The target is a KTSC domain-containing protein from Bacteroidota: MIKHLHIIFFLFLAACNSGGSNPENADRISCGHIPENFSSYHEAISVIEKSDFKYSDDVNTTRSSWIRGARFYSCSGNEGYFIIETDNGIYIHKNMPVHVWNAFKTADSFGRFYNAYIKNNYQLLLN

The starting design is an antibody Fv: VH: QVQLVESGPGLVQPSQSLSITCTVSGFSLTENNIHWVRQSPGKGLEWLGVIFGDDVTDYNAAFISRLSITKDNSKSQVFFKMNSLQPNDTAVYYCDRFRRKGGIYRYWGQGTLVTVSA VL: DVLMTQSPLSLPVSLGDQASISCRSSQTLDHSRGRTYLEWYLQKPGQSPKLLIYKVSNRYYGVPDRFSGSGSGTDFTLKISRVEAEDLGVYYCFQYMFPSNTFGGGTKLEIK

In silico complex, binder last:
Amino acid sequence: MIKHLHIIFFLFLAACNSGGSNPENADRISCGHIPENFSSYHEAISVIEKSDFKYSDDVNTTRSSWIRGARFYSCSGNEGYFIIETDNGIYIHKNMPVHVWNAFKTADSFGRFYNAYIKNNYQLLLN
Amino acid sequence: QVQLVESGPGLVQPSQSLSITCTVSGFSLTENNIHWVRQSPGKGLEWLGVIFGDDVTDYNAAFISRLSITKDNSKSQVFFKMNSLQPNDTAVYYCDRFRRKGGIYRYWGQGTLVTVSA
Amino acid sequence: DVLMTQSPLSLPVSLGDQASISCRSSQTLDHSRGRTYLEWYLQKPGQSPKLLIYKVSNRYYGVPDRFSGSGSGTDFTLKISRVEAEDLGVYYCFQYMFPSNTFGGGTKLEIK
């Protein structure tokens, strides 16, 4: 049962709000508790997209012929997870620098930028 | 009307290359993705690869070493090339259109039979 | 690769029967933010496959409402409420959620 709640600095918690209250906060994972390993990419995408990150961002992808969503999640603000939804699958990358994310957002083609600079880099290692 | 027509050699000798042209009409190759699929008695339907509107390609890992997909947007043609054919590459080869903008749009060509003789 | 397993391989029916075809994936196709990219196709003899159902349960344009798709996780089903002669052929499931797009092995719907 991981709830932590940091208090103030998030110092409080963690045991839980026992007592039957809605566990929405109990389902969320914060930056200090994101698993280091995942057994599948589906699991990784699910966990990361449910987590509370200090920094999160997305970009409008309507101009792309095959990129349907792109999002960046970071605890440090310097690097983070990148999740890209395409017409040919959904992919997650780890440890992507924020400057790569910023360049992606302004690329002439999201698909070509992804293929050239992200696809074979920043790999999330499965367990 | 949307149409895709595969044009291929029919018969290929072992170890030679296969080239198929998919000629499309009724939509723009810059706005649509073209997938390649083959169908054989022994292996059923197999997805081979895709070329996207922005010319990026992706390939089935089993074929990536011998498959190349390119296109000419102005001629509305997509070019499929596969090297080192063997008899078990005998199949009907299809191109299909996919678009996921303003709805889902998926439409297959009629396919072209490619036979690799002994 | 995600392996797609269909059952049965052959499904003999009488016209007017209900038919049910199963497709099982080797890993979950659930998606936390989006839709499960699972499709169903019908291929009649001498024809290319035609899309029937997209994203698990949505009928493609022009597909009769006697076709319905359902499922989640690893288990997906195509149902035909009253089989007609034009429904005979081979049915395939297809996924494009995660690396390599893959088809099921097919289910032949045929008259008893």
């Amino acid at each position: 049962m991981i709830k932590h709640l940091h208090i103030i600095f998030f110092l409080f918690l963690a045991a839980c709000n026992s007592g039957g209250s809605n566990p929405e906060n109990a389902d969320r994972i914060s930056c200090g508790h994101i698993p280091e390993n995942f057994s599948s990419y589906h699991e990784a995408i699910s966990v990361i997209e449910k987590s509370d990150f200090k920094y999160s961002d997305d970009v409008n992808t309507t101009r792309s012929s095959w990129i349907r969503g792109a999002r960046f999640y970071s605890c440090s603000g310097n690097e983070g997870y990148f999740i890209i939804e395409t017409d040919n699958g959904i992919y997650i990358h780890k440890n992507m620098p924020v400057h790569v994310w910023n360049a992606f957002k302004t690329a002439d083609s999201f698909g070509r930028f992804y293929n050239a600079y992200i696809k074979n880099n920043y790999q999330l290692l499965l367990n | 009307q949307v149409q895709l027509v595969e044009s291929g050699p029919g018969l290929v000798q072992p170890s030679q290359s296969l080239s198929i042209t998919c000629t499309v009409s009724g939509f723009s190759l810059t706005e649509n993705n073209i997938h390649w699929v083959r169908q054989s008695p022994g292996k059923g339907l197999e997805w081979l690869g895709v070329i996207f509107g922005d010319d990026v390609t992706d390939y089935n890992a089993a074929f990536i070493s011998r498959l190349s997909i390119t296109k000419d947007n102005s001629k509305s043609q997509v070019f499929f090339k596969m090297n080192s054919l063997q008899p078990n590459d005998t199949a009907v080869y299809y191109c299909d259109r996919f678009r996921r903008k303003g709805g889902i749009y998926r439409y297959w060509g009629q396919g072209t039979l490619v036979t690799v003789s002994a | 690769d995600v392996l797609m397993t269909q059952s049965p391989l052959s499904l003999p029916v009488s016209l007017g029967d209900q038919a049910s075809i199963s497709c099982r994936s080797s890993q979950t196709l659930d998606h936390s933010r989006g839709r499960t990219y699972l499709e169903w196709y019908l291929q009649k003899p001498g024809q290319s496959p035609k899309l029937l159902i997209y994203k698990v349960s949505n009928r493609y344009y022009g597909v009769p409402d006697r076709f319905s798709g359902s499922g989640s996780g690893t288990d997906f089903t195509l149902k035909i409420s009253r089989v007609e002669a034009e429904d005979l052929g081979v049915y395939y499931c297809f996924q494009y959620m995660f690396p390599s797009n893959t088809f099921g092995g097919g289910t032949k719907l045929e008259i008893k």

Numbering is sequential along each chain. Antibody residues carry the prefix VH or VL, and all others belong to the target. The site spans the loops at T62–I67 and D87–N88, neighbouring strand residues including R68, R71, E85 and I90, and helical residues such as H42, E49 and R112. All structures and outcomes reflect a prediction model's reading of the interface, not laboratory measurements.

The first mutant combines VL H31Y, VL S32K and VL Y96R, and it ranks better than the start. VL H31 contacts only I90, whereas the larger tyrosine also lies against I45, E49 and E85 and hydrogen-bonds to E49 and R71. VL R96 replaces a glancing contact with a salt bridge to D87 and a hydrogen bond to its backbone. These gains probably outweigh the change at VL K32, which loses the serine's bond to E49 and approaches the like-charged target R28. All three mutations enter the current lead.

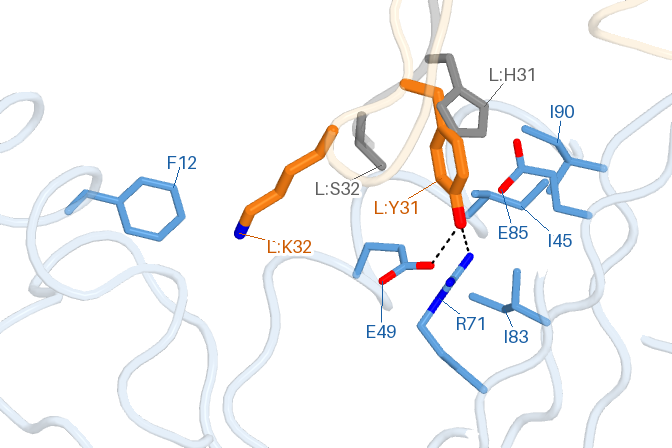
VL H31Y and VL S32K near I45, E49, R71, E85 and I90, with old side chains gray, new ones orange and target residues blue. Throughout, dashed lines are the polar contacts of just the one model drawn; only those that persist from model to model count as bonds in the text.

With VH D54L, VH D58T and VH R100F, the predicted effect is strongly negative. In the current lead, VH D54 hydrogen-bonds to W66 and S109, VH D58 hydrogen-bonds to Y91, and VH R100 forms a salt bridge with D87. Removing these charged partners plausibly undermines the interface, but the mutant cannot be placed reliably, so its contacts are unknown.

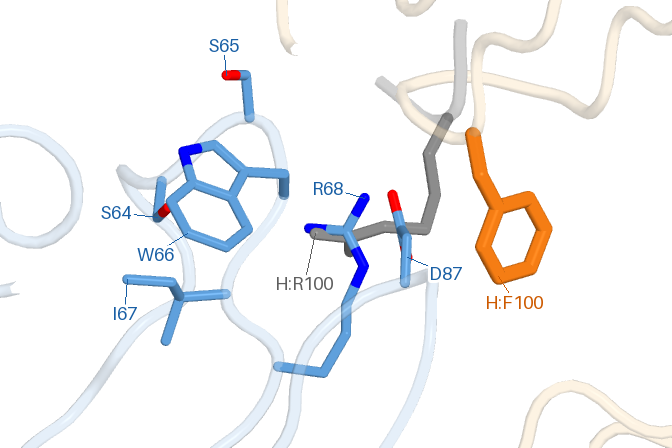
VH R100F beside the target's S64–R68 segment and D87.

VH Y105I alone is predicted to be helpful and is carried forward. Neither residue at this CDR-H3 position contacts the target steadily, but nearby VH K101 gains a hydrogen bond to the T62 backbone. The benefit may therefore be indirect, through the shape of the loop.

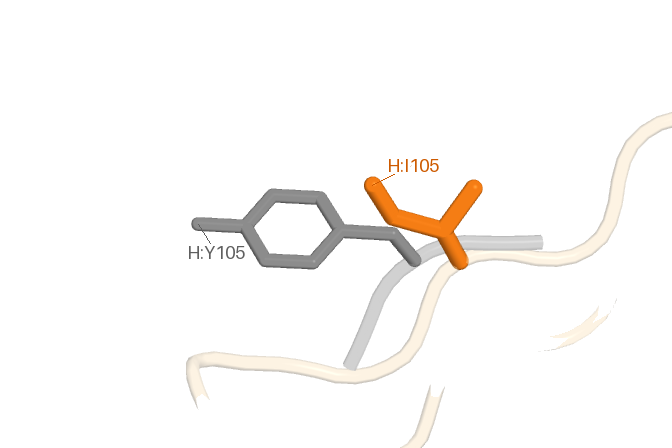
VH Y105I, with no target residue close enough to be drawn.

When VH R100I is introduced, predicted affinity falls sharply. Isoleucine rests against R68 and D87 as arginine does, but cannot form the salt bridge to D87. New salt bridges elsewhere, from VH D58 to K119 and VL R35 to E85, do not compensate. This CDR-H3 position appears to need charge as well as bulk.

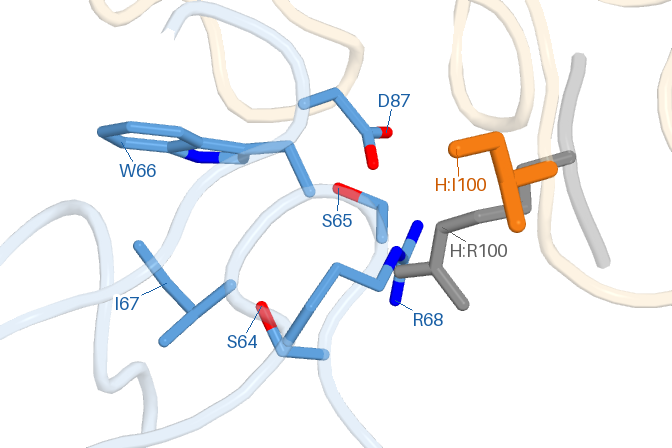
VH R100I with S65, W66, R68 and D87.

The mutant carrying VH E31D, VL R35K and VL M97Q ranks worse. VH position 31 has no steady target contact either way, VL K35 gains a salt bridge to E85, and VL Q97 keeps the backbone-to-backbone bond with I90. The cost may lie elsewhere, as VH D54 loses its packing against W66, VH R100 its packing against D87, and VH K101 its bond to T62.

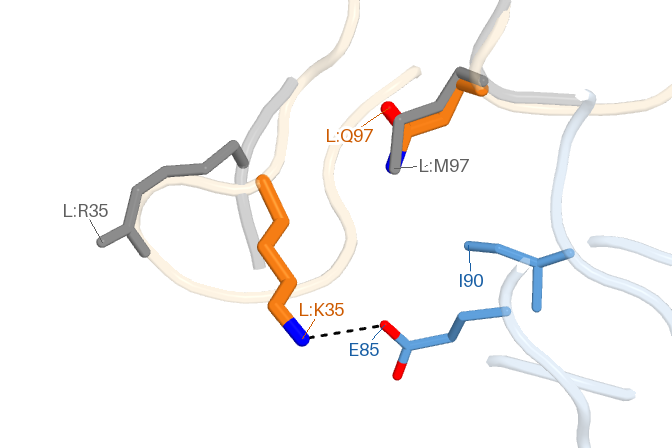
VL M97Q and VL R35K with E85 and I90.

VL Y37F is predicted to be harmful. Both rings at this CDR-L1 position lie against R68, and the only contact lost is the bond from VH K101 to the T62 backbone. The hydroxyl seems to matter, although the local contacts do not show why.

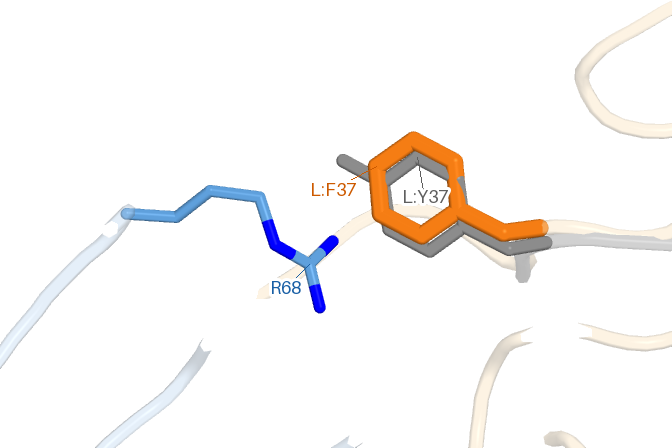
VL Y37F next to R68.

For VL R35K, VL N58K and VL M97Q together, the predicted effect is negative. The first two positions have no steady target contact before or after, and the backbone bond from VL position 97 to I90 persists. However, VL R33 loses its salt bridge and packing with E49, which may reflect a disturbance of CDR-L1.

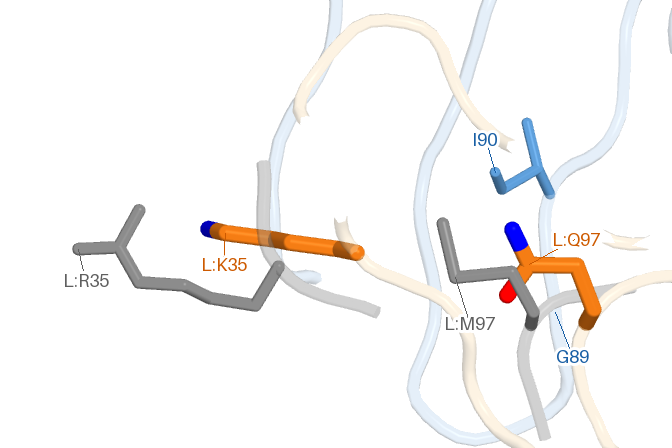
VL M97Q and VL R35K with G89 and I90.

Combining VH F52P, VH R100Q and VL R33S gives a mutant that ranks far worse. VH P52 still touches W66 but no longer N88, and VH Q100 offers D87 a neutral hydrogen bond in place of a salt bridge. The short VL S33 gives up E49, R71 and Y73 and only grazes E85. The outcome agrees with VH R100I, although any of the three mutations could contribute.

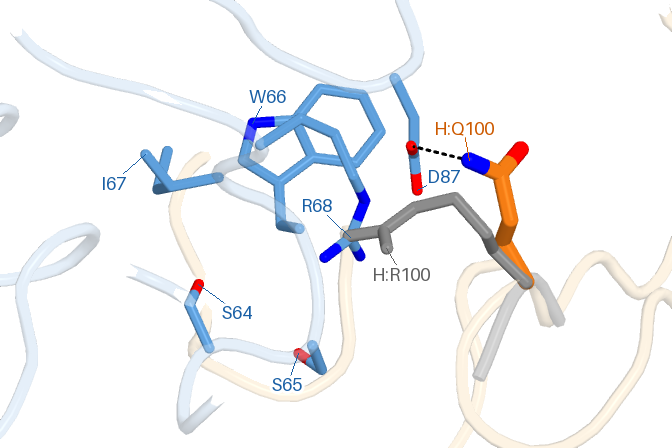
VH R100Q alongside S64–R68 and D87 of the target.

With VH F52L, VH K101Y and VL T28Q, predicted affinity falls steeply. VH L52 keeps W66 but loses N88, and VH Y101 retains neither the lysine's bond to the T62 backbone nor its contact with S65. VL Q28 engages H42 just as threonine does, so the VH mutations are the likelier causes.

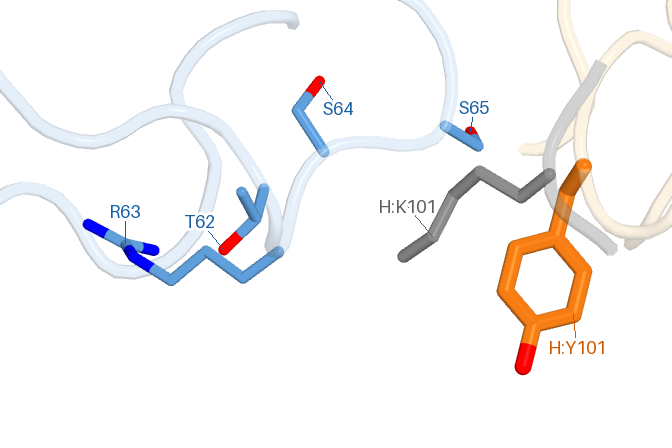
VH K101Y near T62, R63, S64 and S65.

The set of VH F52I, VH D58T and VL N101H is predicted to be very harmful. VH I52 loses contact with N88, VH T58 bonds to N88 instead of Y91, and VL H101 adds a bond to the D87 backbone while holding N88. Meanwhile, VH D54 shifts from W66 toward S109 and R112. A poorer fit of CDR-H2 around W66 may outweigh the new polar contacts.

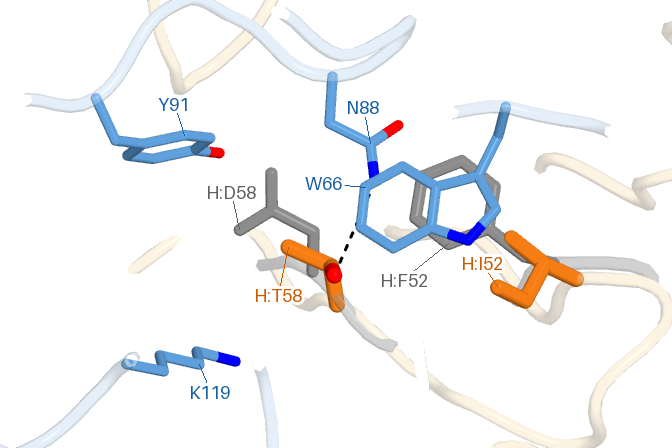
VH D58T and VH F52I with W66, N88, Y91 and K119.

For VH E31D, VH N33S and VL M97Q, predicted affinity rises, and the mutant becomes the current lead. VH D31 makes no steady contact, VH S33 gives up faint contacts with W66 and D87, and VL Q97 preserves the backbone bond to I90. New hydrogen bonds join VH R100 to the S65 backbone and VL N101 to N88, perhaps because the smaller serine lets its neighbours settle. Both earlier mutants with VL M97Q carry VL R35K and lack VH N33S, so either difference could explain the contrast.

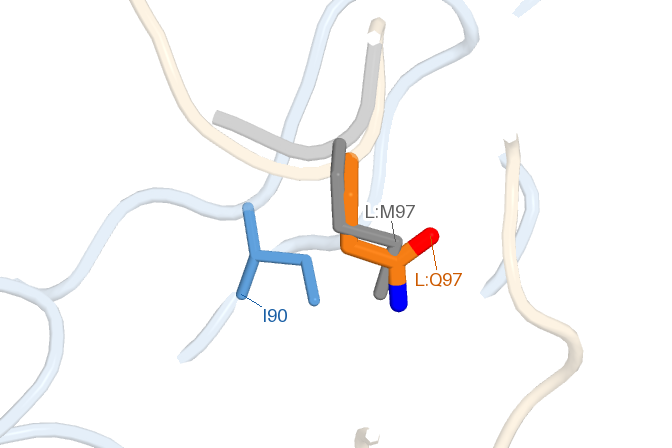
VL M97Q beside I90.

VH F52Y is predicted to be harmless, ranking about the same, and is not adopted. The ring stays against W66, and tyrosine adds a hydrogen bond to N88 without evident benefit. The aromatic ring shared by both residues is probably what counts here.

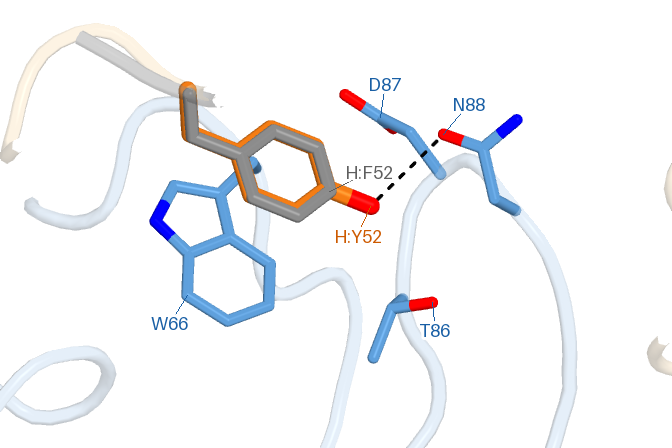
VH F52Y with W66, T86, D87 and N88.

A mutant with VH F52L, VH F98L and VL P99T ranks far worse. VH L52 touches W66 and now N88, VH L98 remains against D87, and VL T99 keeps Y91 while exchanging G89 for Y41. These modest shifts do not explain so large a drop. The loss of two broad rings and a rigid proline may loosen the fit, consistent with VH D54 no longer packing against W66, nor VL Y37 against R68.

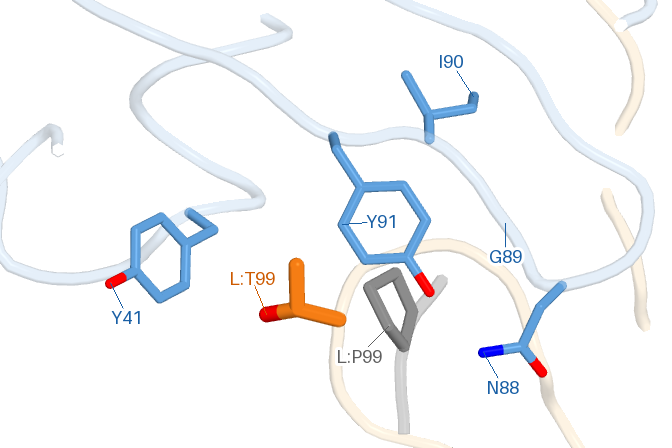
VL P99T among Y41, N88, G89, I90 and Y91.

VH F98Q, VL Y31F and VL Y37S together have a strongly negative predicted effect. VH Q98 still meets D87, but VL F31, lacking the hydroxyl, loses the bonds to E49 and R71, and VL S37 no longer reaches R68. VH R100 also loses its packing against R68 and D87. The result suggests that the CDR-L1 tyrosines matter, without separating their shares from that of VH F98.

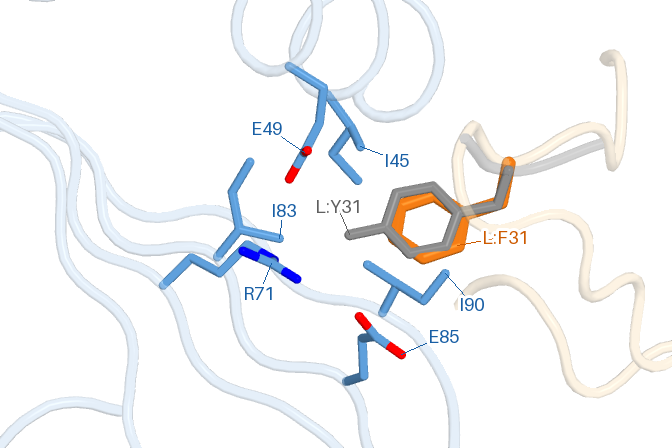
VL Y31F with I45, E49, R71, I83, E85 and I90.

With VH I104Y, VH I105Y and VL R96Q, the design ranks worse. Neither VH position contacts the target steadily before or after. VL Q96 keeps the bond to the D87 backbone and removes a like charge near R68, yet VH R100 and VH K101 both lose contacts with S65. Because VH I105Y undoes an earlier gain, a shift in CDR-H3 is a plausible cause.

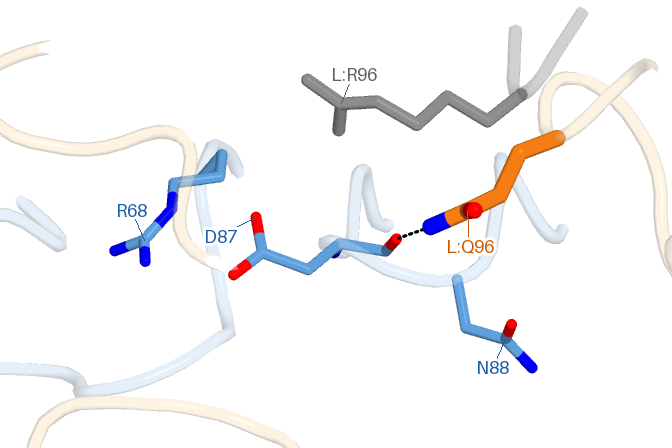
VL R96Q near R68, D87 and N88.

The best design overall carries VH E31D, VH N33S, VH Y105I, VL H31Y, VL S32K, VL Y96R and VL M97Q. It ranks far better than the start, and its interface is predicted with confidence.

Its sequence is: VH: QVQLVESGPGLVQPSQSLSITCTVSGFSLTDNSIHWVRQSPGKGLEWLGVIFGDDVTDYNAAFISRLSITKDNSKSQVFFKMNSLQPNDTAVYYCDRFRRKGGIIRYWGQGTLVTVSA VL: DVLMTQSPLSLPVSLGDQASISCRSSQTLDYKRGRTYLEWYLQKPGQSPKLLIYKVSNRYYGVPDRFSGSGSGTDFTLKISRVEAEDLGVYYCFQRQFPSNTFGGGTKLEIK

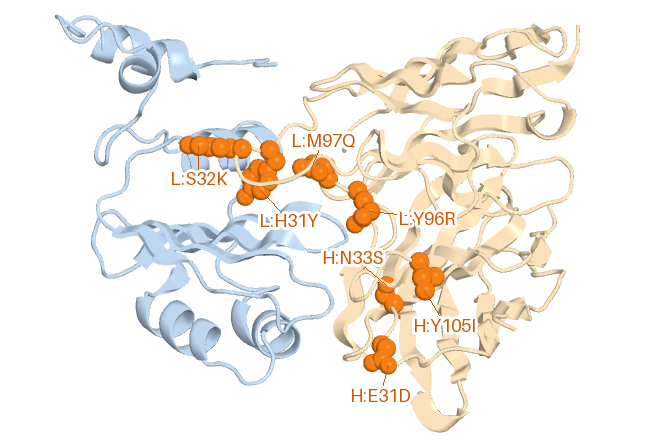
The final complex, with the target pale blue, the antibody pale orange and side chains that differ from the start as orange spheres.

Against this target, the predictions favor a binder that surrounds the D87–N88 loop while holding W66 with VH and the E49–R71 patch with VL. The clearest preference is for arginine at VH 100, paired with D87. Single mutations also support tyrosine over phenylalanine at VL 37, against R68, and isoleucine over tyrosine at VH 105, outside the direct interface. Evidence drawn mostly from combined mutations favors an aromatic ring at VH 52 and aspartate at VH 54 beside W66, lysine at VH 101 near T62, and tyrosine at VL 31 with arginine at VL 33 to engage E49. VL 97 contacts I90 through its backbone and keeps that bond as methionine or glutamine. The predictions disfavor neutral residues at VH 100 and combinations that remove the ring at VH 52 or the CDR-L1 hydroxyls, even when new polar contacts appear elsewhere.